Fitting a nanobody to the sheet of a PaaI family thioesterase

An exposed beta sheet is an awkward surface to bind. Its small side chains offer little to bury, and its charged and polar groups must be compensated for any water they lose. The site on this target, a PaaI family thioesterase from Plantibacter, posed that problem, with alanine, valine and threonine scattered among arginines and acidic residues. Every structure and binding outcome described here was predicted by computer, and none was measured.

Target sequence: MTERTTGPVSEVRSKTLEYRAPERDAKAVFSRSGIEQLRAMAAGEAADPPISSHVGLRVASVEEGDVVMTAEPDESHYNPIGSVHGGFFATVLDSVCGCAVHSTLPAGVGYTTLELKVSFLRPVTAETGTVTAHGWVTKGGRNAAFVEADLRDADGQVLATASSTCLIVRPDSGR

Starting nanobody sequence: DVQLQASGGGSVQAGGSLRLSCVASQNVSDFYAVGWYRQVPGSQRERVALIVLKLIYYAGSVEGRFTISRDNAKNSIYLQMNNLKPEDSAVYYCRAGDRRSYWGQGTQVTVSS

The predicted pose of the binder on its target:
């Protein structure tokens, strides 16, 4: 106690995370349709990606081209001046955008993110509590999908917005 | 294990109203997500209305006509359906979830023209 009160830095905090090893074979990852895979994740029947444990990301609802997720900001996500780092927002919004695109894709078809733009509108702290991300596909095409998202607090205040472009990756990439 | 009991379905003329109810075996405030879904034969269930924390999402086809709510005192989730259309005919299911999803038994809604 006394050493903690006399130092220039606060007490040490610890956080333990568990995650499953990621699947390395892309064909195995995309063996189901995107909506089937995401619904299995939402039901707790399929493993979440490892990044989910870092931000407390959960799939709350999946419809074709429309995904809702929640995330859990905490002190370990802080920047040096005591609010949640912009990277937390970007991680959550990238995830919901990618999942919204994925939910539109049949088995055997994948995607990869080409662009993510985030607008940060309000600061977040651990006191904000659970945040909700909503991503929806605005345009789906054969080769690219365009998606928008927002991040809100429990009272519905918009904290951030995003847009993203994803490349659609098909098994016969020669066409 | 969580039990959900859905009720309130029935037959109604187009333009009419129905209110669906779903009673949970535990406090509905314990779930971070609750919702109503519907299914016609040969199709997958589709989301009609969802509450995540205090946020509410509606399918575009029902927005302005349907209202989802929960009543913690009655341990219940409701769907008020106004200005019903024949295309709203379906079996309606309530859902409650945290890590797992729990589903009620369906209640049939039939809207005649």
């Amino acid at each position: 106690m006394t050493e903690r009160t006399t130092g220039p830095v606060s007490e040490v905090r610890s956080k333990t995370l568990e995650y499953r090893a990621p699947e390395r074979d892309a064909k195995a990852v995309f063996s189901r349709s995107g909506i089937e895979q995401l619904r299995a994740m939402a039901a707790g029947e399929a493993a979440d990606p490892p990044i989910s444990s870092h931000v407390g990301l959960r799939v709350a609802s999946v419809e074709e081209g429309d995904v809702v997720m929640t995330a859990e900001p905490d002190e370990s996500h802080y920047n040096p001046i005591g609010s949640v780092h912009g990277g937390f927002f970007a991680t959550v919004l990238d995830s919901v955008c990618g999942c919204a695109v994925h939910s539109t894709l049949p088995a055997g078809v994948g995607y990869t993110t080409l662009e993510l733009k985030v607008s940060f509108l309000r600061p977040v702290t651990a006191e904000t509590g659970t945040v909700t991300a909503h991503g929806w596909v605005t345009k789906g095409g054969r080769n690219a999908a365009f998606v928008e998202a927002d991040l809100r607090d429990a009272d519905g205040q918009v904290l951030a917005t995003a847009s993203s472009t994803c490349l659609i990756v098909r098994p016969d990439s020669g066409r | 294990d969580v039990q959900l009991q859905a009720s309130g379905g029935g037959s109604v003329q187009a333009g009419g109203s129905l209110r669906l109810s779903c009673v949970a075996s535990q406090n509905v405030s314990d779930f971070y997500a609750v919702g109503w879904y519907r299914q016609v034969p040969g199709s997958q269930r589709e989301r009609v209305a969802l509450i995540v924390l205090k946020l509410i999402y509606y399918a575009g086809s029902v927005e302005g006509r349907f209202t989802i709510s929960r009543d913690n005192a009655k341990n219940s989730i409701y769907l008020q359906m106004n200005n019903l259309k024949p295309e709203d005919s379906a079996v309606y299911y309530c859902r409650a979830g945290d890590r797992r999803s729990y589903w009620g038994q369906g209640t049939q809604v039939t809207v005649s023209s």

Residues are numbered sequentially along each chain, not by an antibody scheme. Each mutant was built on the best design so far, called the incumbent, and compared with it.

1. With K54L and Y57R in CDR2 and D98E in CDR3, computed binding went down sharply. In the incumbent, binder K54 formed a salt bridge with target D155, Y57 lay against target V68 and H134, and D98 only grazed target R58. The mutant had no reliable pose from which to read new contacts. Losing the salt bridge could have hurt, as could placing a charge against a valine, but the three mutations could not be judged separately.

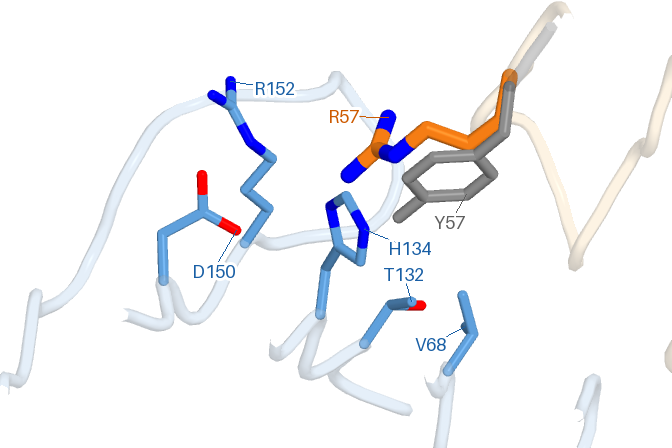
Y57R beside target V68, H134 and R152, with the old side chain in gray, the new one in orange and target residues in blue. Here and below, any dashes link polar atoms that lie close in one sampled model; the discussion ignores those that don't recur across predictions.

2. Y57V, R95V and S101K together also sent computed binding far down. Binder R95 had donated a hydrogen bond to the backbone of target A60, while S101 scarcely reached target A42. No trustworthy pose emerged. A valine side chain cannot make that bond, and at position 57 it would probably cover less of target V68 and H134. Either loss might have contributed.

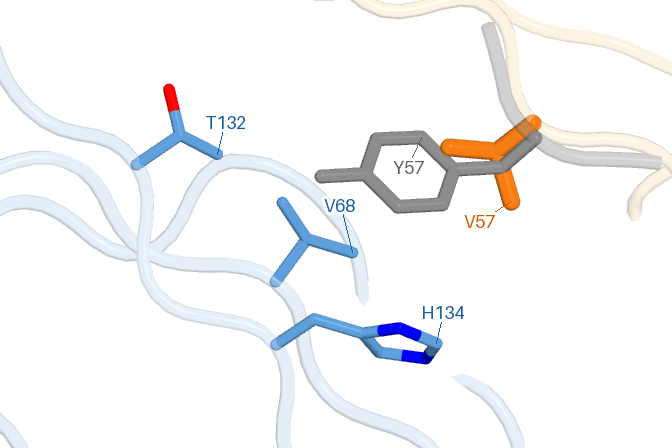
Y57V laid onto the incumbent's pose, near target V68, T132 and H134.

3. R95K, alone in CDR3, brought computed binding down. The lysine kept the positive charge but merely brushed target A60, and the hydrogen bond to its backbone was gone. This suggested that the position needed the reach and hydrogen-bonding geometry of arginine's guanidinium group.

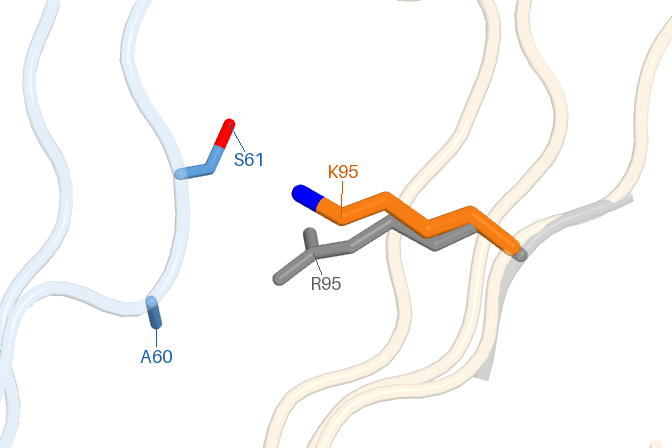
R95K near target A60 and S61.

4. Computed binding fell steeply with L50Y in CDR2. The leucine had rested against target S61, whereas the mutant could not be placed with confidence. A likely explanation was that the longer, rigid tyrosine did not fit between the two proteins.

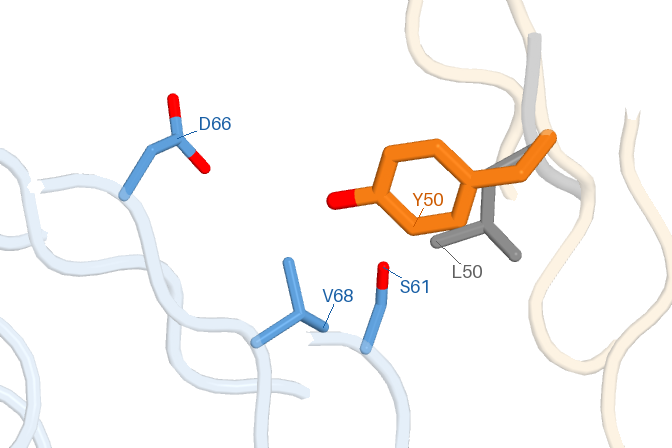
L50Y with target S61, D66 and V68.

5. The combination of Y32F in CDR1 with V52I and L53G in CDR2 lowered computed binding. Binder Y32 had touched target R58, A60 and T70 and hydrogen-bonded to the backbone of V59, but F32 kept only the T70 contact. Binder I52 met target T70 and T132 more fully than valine had, while G53 gave up the leucine's contact with target T130. Nearby, binder K54 traded packing on target A154 for a bond between their backbones, and L55 reached target G156. Lost packing and glycine's flexibility may have outweighed the gains.

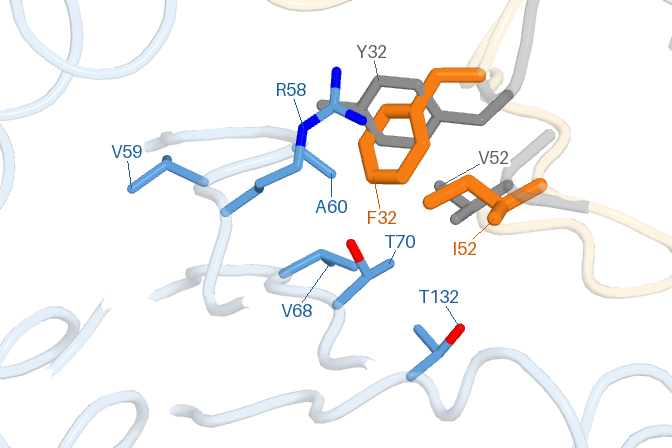
Y32F and V52I among target R58, V59, A60, T70 and T132.

6. R95I produced a large drop in computed binding. Isoleucine has no side-chain donor for the backbone of target A60, and the mutant found no dependable pose. Together with R95K, this pointed to the arginine as an anchor, and suggested that its removal alone could have accounted for mutant 2.

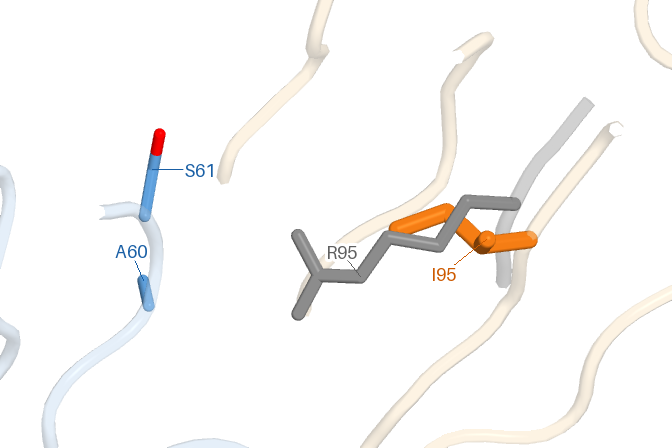
R95I near target A60 and S61.

7. After L53Y, computed binding went down a long way. The leucine had packed against target T130, and the mutant's position was too uncertain to assign contacts. The aromatic ring was probably too bulky for this part of CDR2.

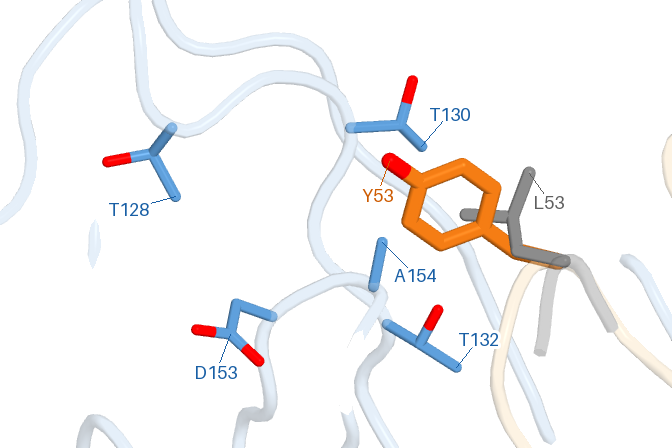
L53Y laid onto the incumbent's pose, near target T130, T132 and A154.

8. With Y32F, L53T and G97H, computed binding went up. Binder F32 lost the hydrogen bond to target V59 but still covered R58, A60 and T70, and T53 preserved the contact with target T130. In CDR3, where glycine had made no steady contact, H97 lay against target A42 and hydrogen-bonded to its backbone. Binder R99 also no longer sat close to the like charge of target R58. The new hold on the helix was a plausible benefit, although no mutation was isolated. All three passed into the new incumbent.

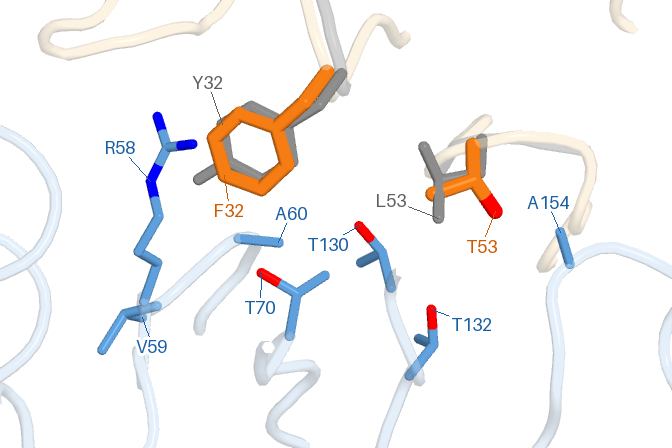
Y32F and L53T with target R58, A60, T70 and T130.

9. F32A left computed binding about level. The alanine lost the ring's contacts with target R58, A60 and T70. Binder V52 also left target A60, and D98 lost a salt bridge to target R58. In exchange, binder Y37 hydrogen-bonded to target S61, H97 bonded to the backbone of target V59, and T53 reached target A154. These adjustments apparently made up for the ring, and the incumbent kept F32.

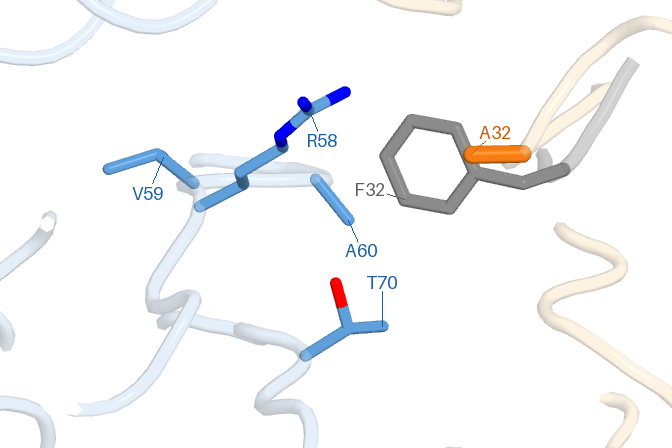
F32A facing target R58, V59, A60 and T70.

10. D98N raised computed binding. In the incumbent, binder D98 made both a salt bridge and a backbone hydrogen bond with target R58, whereas N98 made a hydrogen bond without the charge pair. Binder A33 gained contact with target A60, and V52 with target V68 and T132, although R47 packed less against target S61. Exposed salt bridges often yield little once the cost of shedding water is paid, so the neutral amide may have been the cheaper partner. N98 was carried forward.

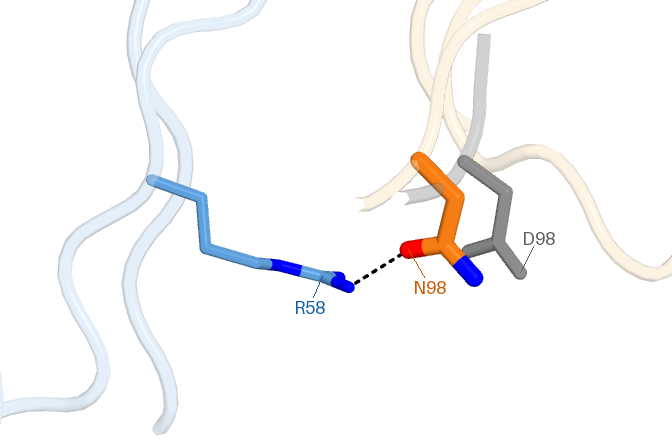
D98N beside target R58.

11. Computed binding went down with K54Y. The incumbent's lysine only skirted target A154 and D155, while the tyrosine packed against A154, so the direct contacts did not explain the decline. Perhaps a positive charge near D155 was useful even without a steady salt bridge.

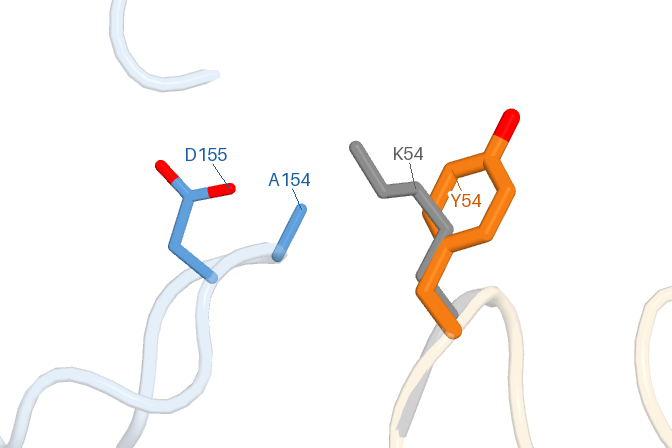
K54Y near target A154 and D155.

12. F32Q moved computed binding up. The glutamine still lay against target R58 and A60, and added hydrogen bonds to the backbone of R58 and to T70. A flexible amide could satisfy polar groups that a phenyl ring could only cover. That seemed to outweigh some lost packing by binder A33 and V52 and the return of binder R99 toward target R58. This mutant became the incumbent.

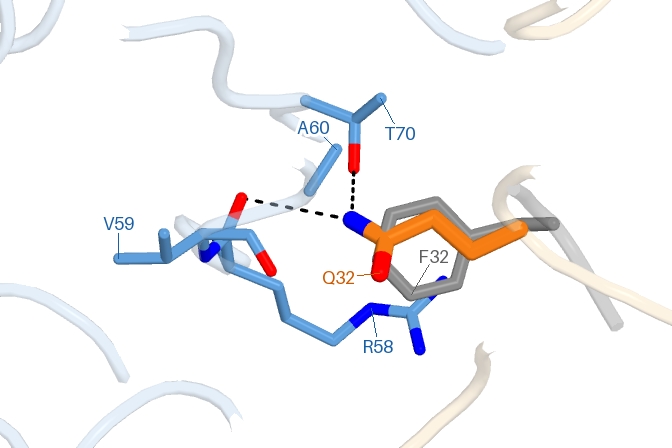
F32Q facing target R58, V59, A60 and T70.

13. K54R made no appreciable difference to computed binding. In this incumbent the lysine formed a salt bridge with target D155, which the arginine retained while adding contact with A154. Either positive residue appeared to serve, and K54 stayed.

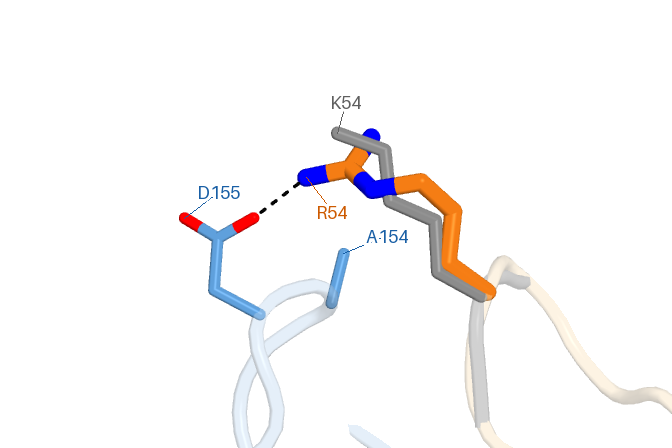
K54R near target A154 and D155.

14. Q32E took computed binding down. The glutamate formed a salt bridge with target R58 and kept a hydrogen bond to T70, but lost the bond to the R58 backbone and approached the negative charge of target E72. Binder N98 lost its own bond to target R58, and binder L50 and V52 lost some packing. As at position 98, an amide seemed to suit these surroundings better than the matching acid.

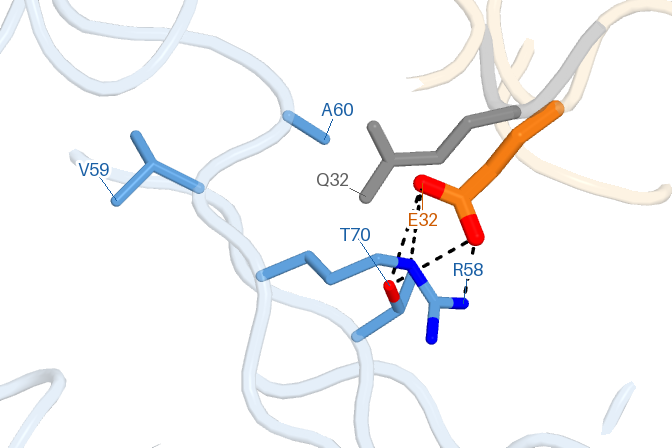
Q32E facing target R58, V59, A60 and T70.

15. With Q32K, L55V and R100T, computed binding fell heavily. Binder K32 paired with target E72 in place of the glutamine's contacts with R58, A60 and T70. The shorter V55 touched target R152 but no longer T132, and position 100 remained peripheral. The pose shifted, and binder H97 and N98 lost their hydrogen bonds to target V59 and R58, respectively. The new salt bridge may have drawn the nanobody out of register, though the other mutations could have shared the blame.

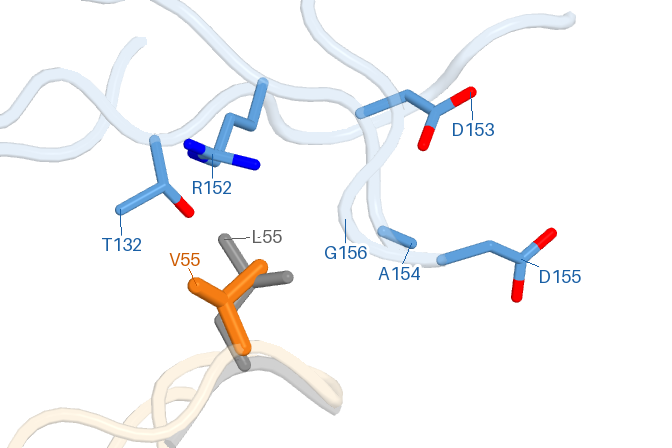
L55V with target T132, R152 and the loop from D153 to G156.

The best design was mutant 12, which carried Y32Q, L53T, G97H and D98N relative to the start and had far better computed binding.

Final nanobody sequence: DVQLQASGGGSVQAGGSLRLSCVASQNVSDFQAVGWYRQVPGSQRERVALIVTKLIYYAGSVEGRFTISRDNAKNSIYLQMNNLKPEDSAVYYCRAHNRRSYWGQGTQVTVSS

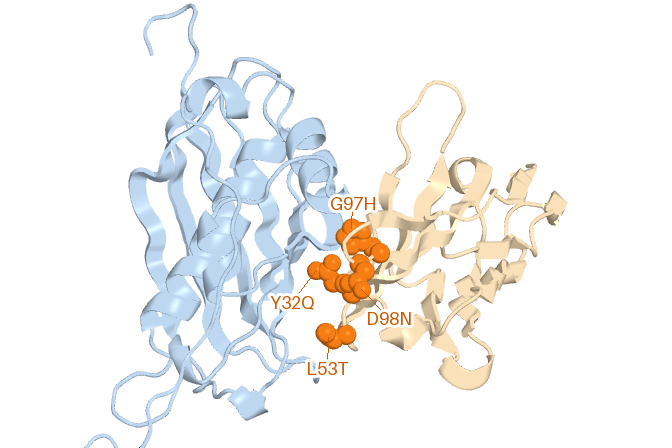
The final complex, with the target in pale blue, the binder in pale orange and the side chains changed by Y32Q, L53T, G97H and D98N as orange spheres.

The predictions favored a binder that hydrogen-bonded to the target backbone from R58 to A60, using Q32, H97 and R95. Arginine at 95 outperformed every replacement tried, whereas histidine at 97 was never tested alone. Around target R58, neutral amides at binder positions 32 and 98 were preferred to acids, even though the acids formed salt bridges.

In CDR2, the predictions favored modest side chains at L50, V52, T53 and L55, with Y57 covering target V68 and H134 and a lysine or arginine at 54 facing target D155. Framework R47, never mutated, supplied polar contacts to target S61, E63 and D66. The changes to avoid were tyrosine at 50, 53 or 54, loss of R95, and glutamate, or possibly any charge, at 32.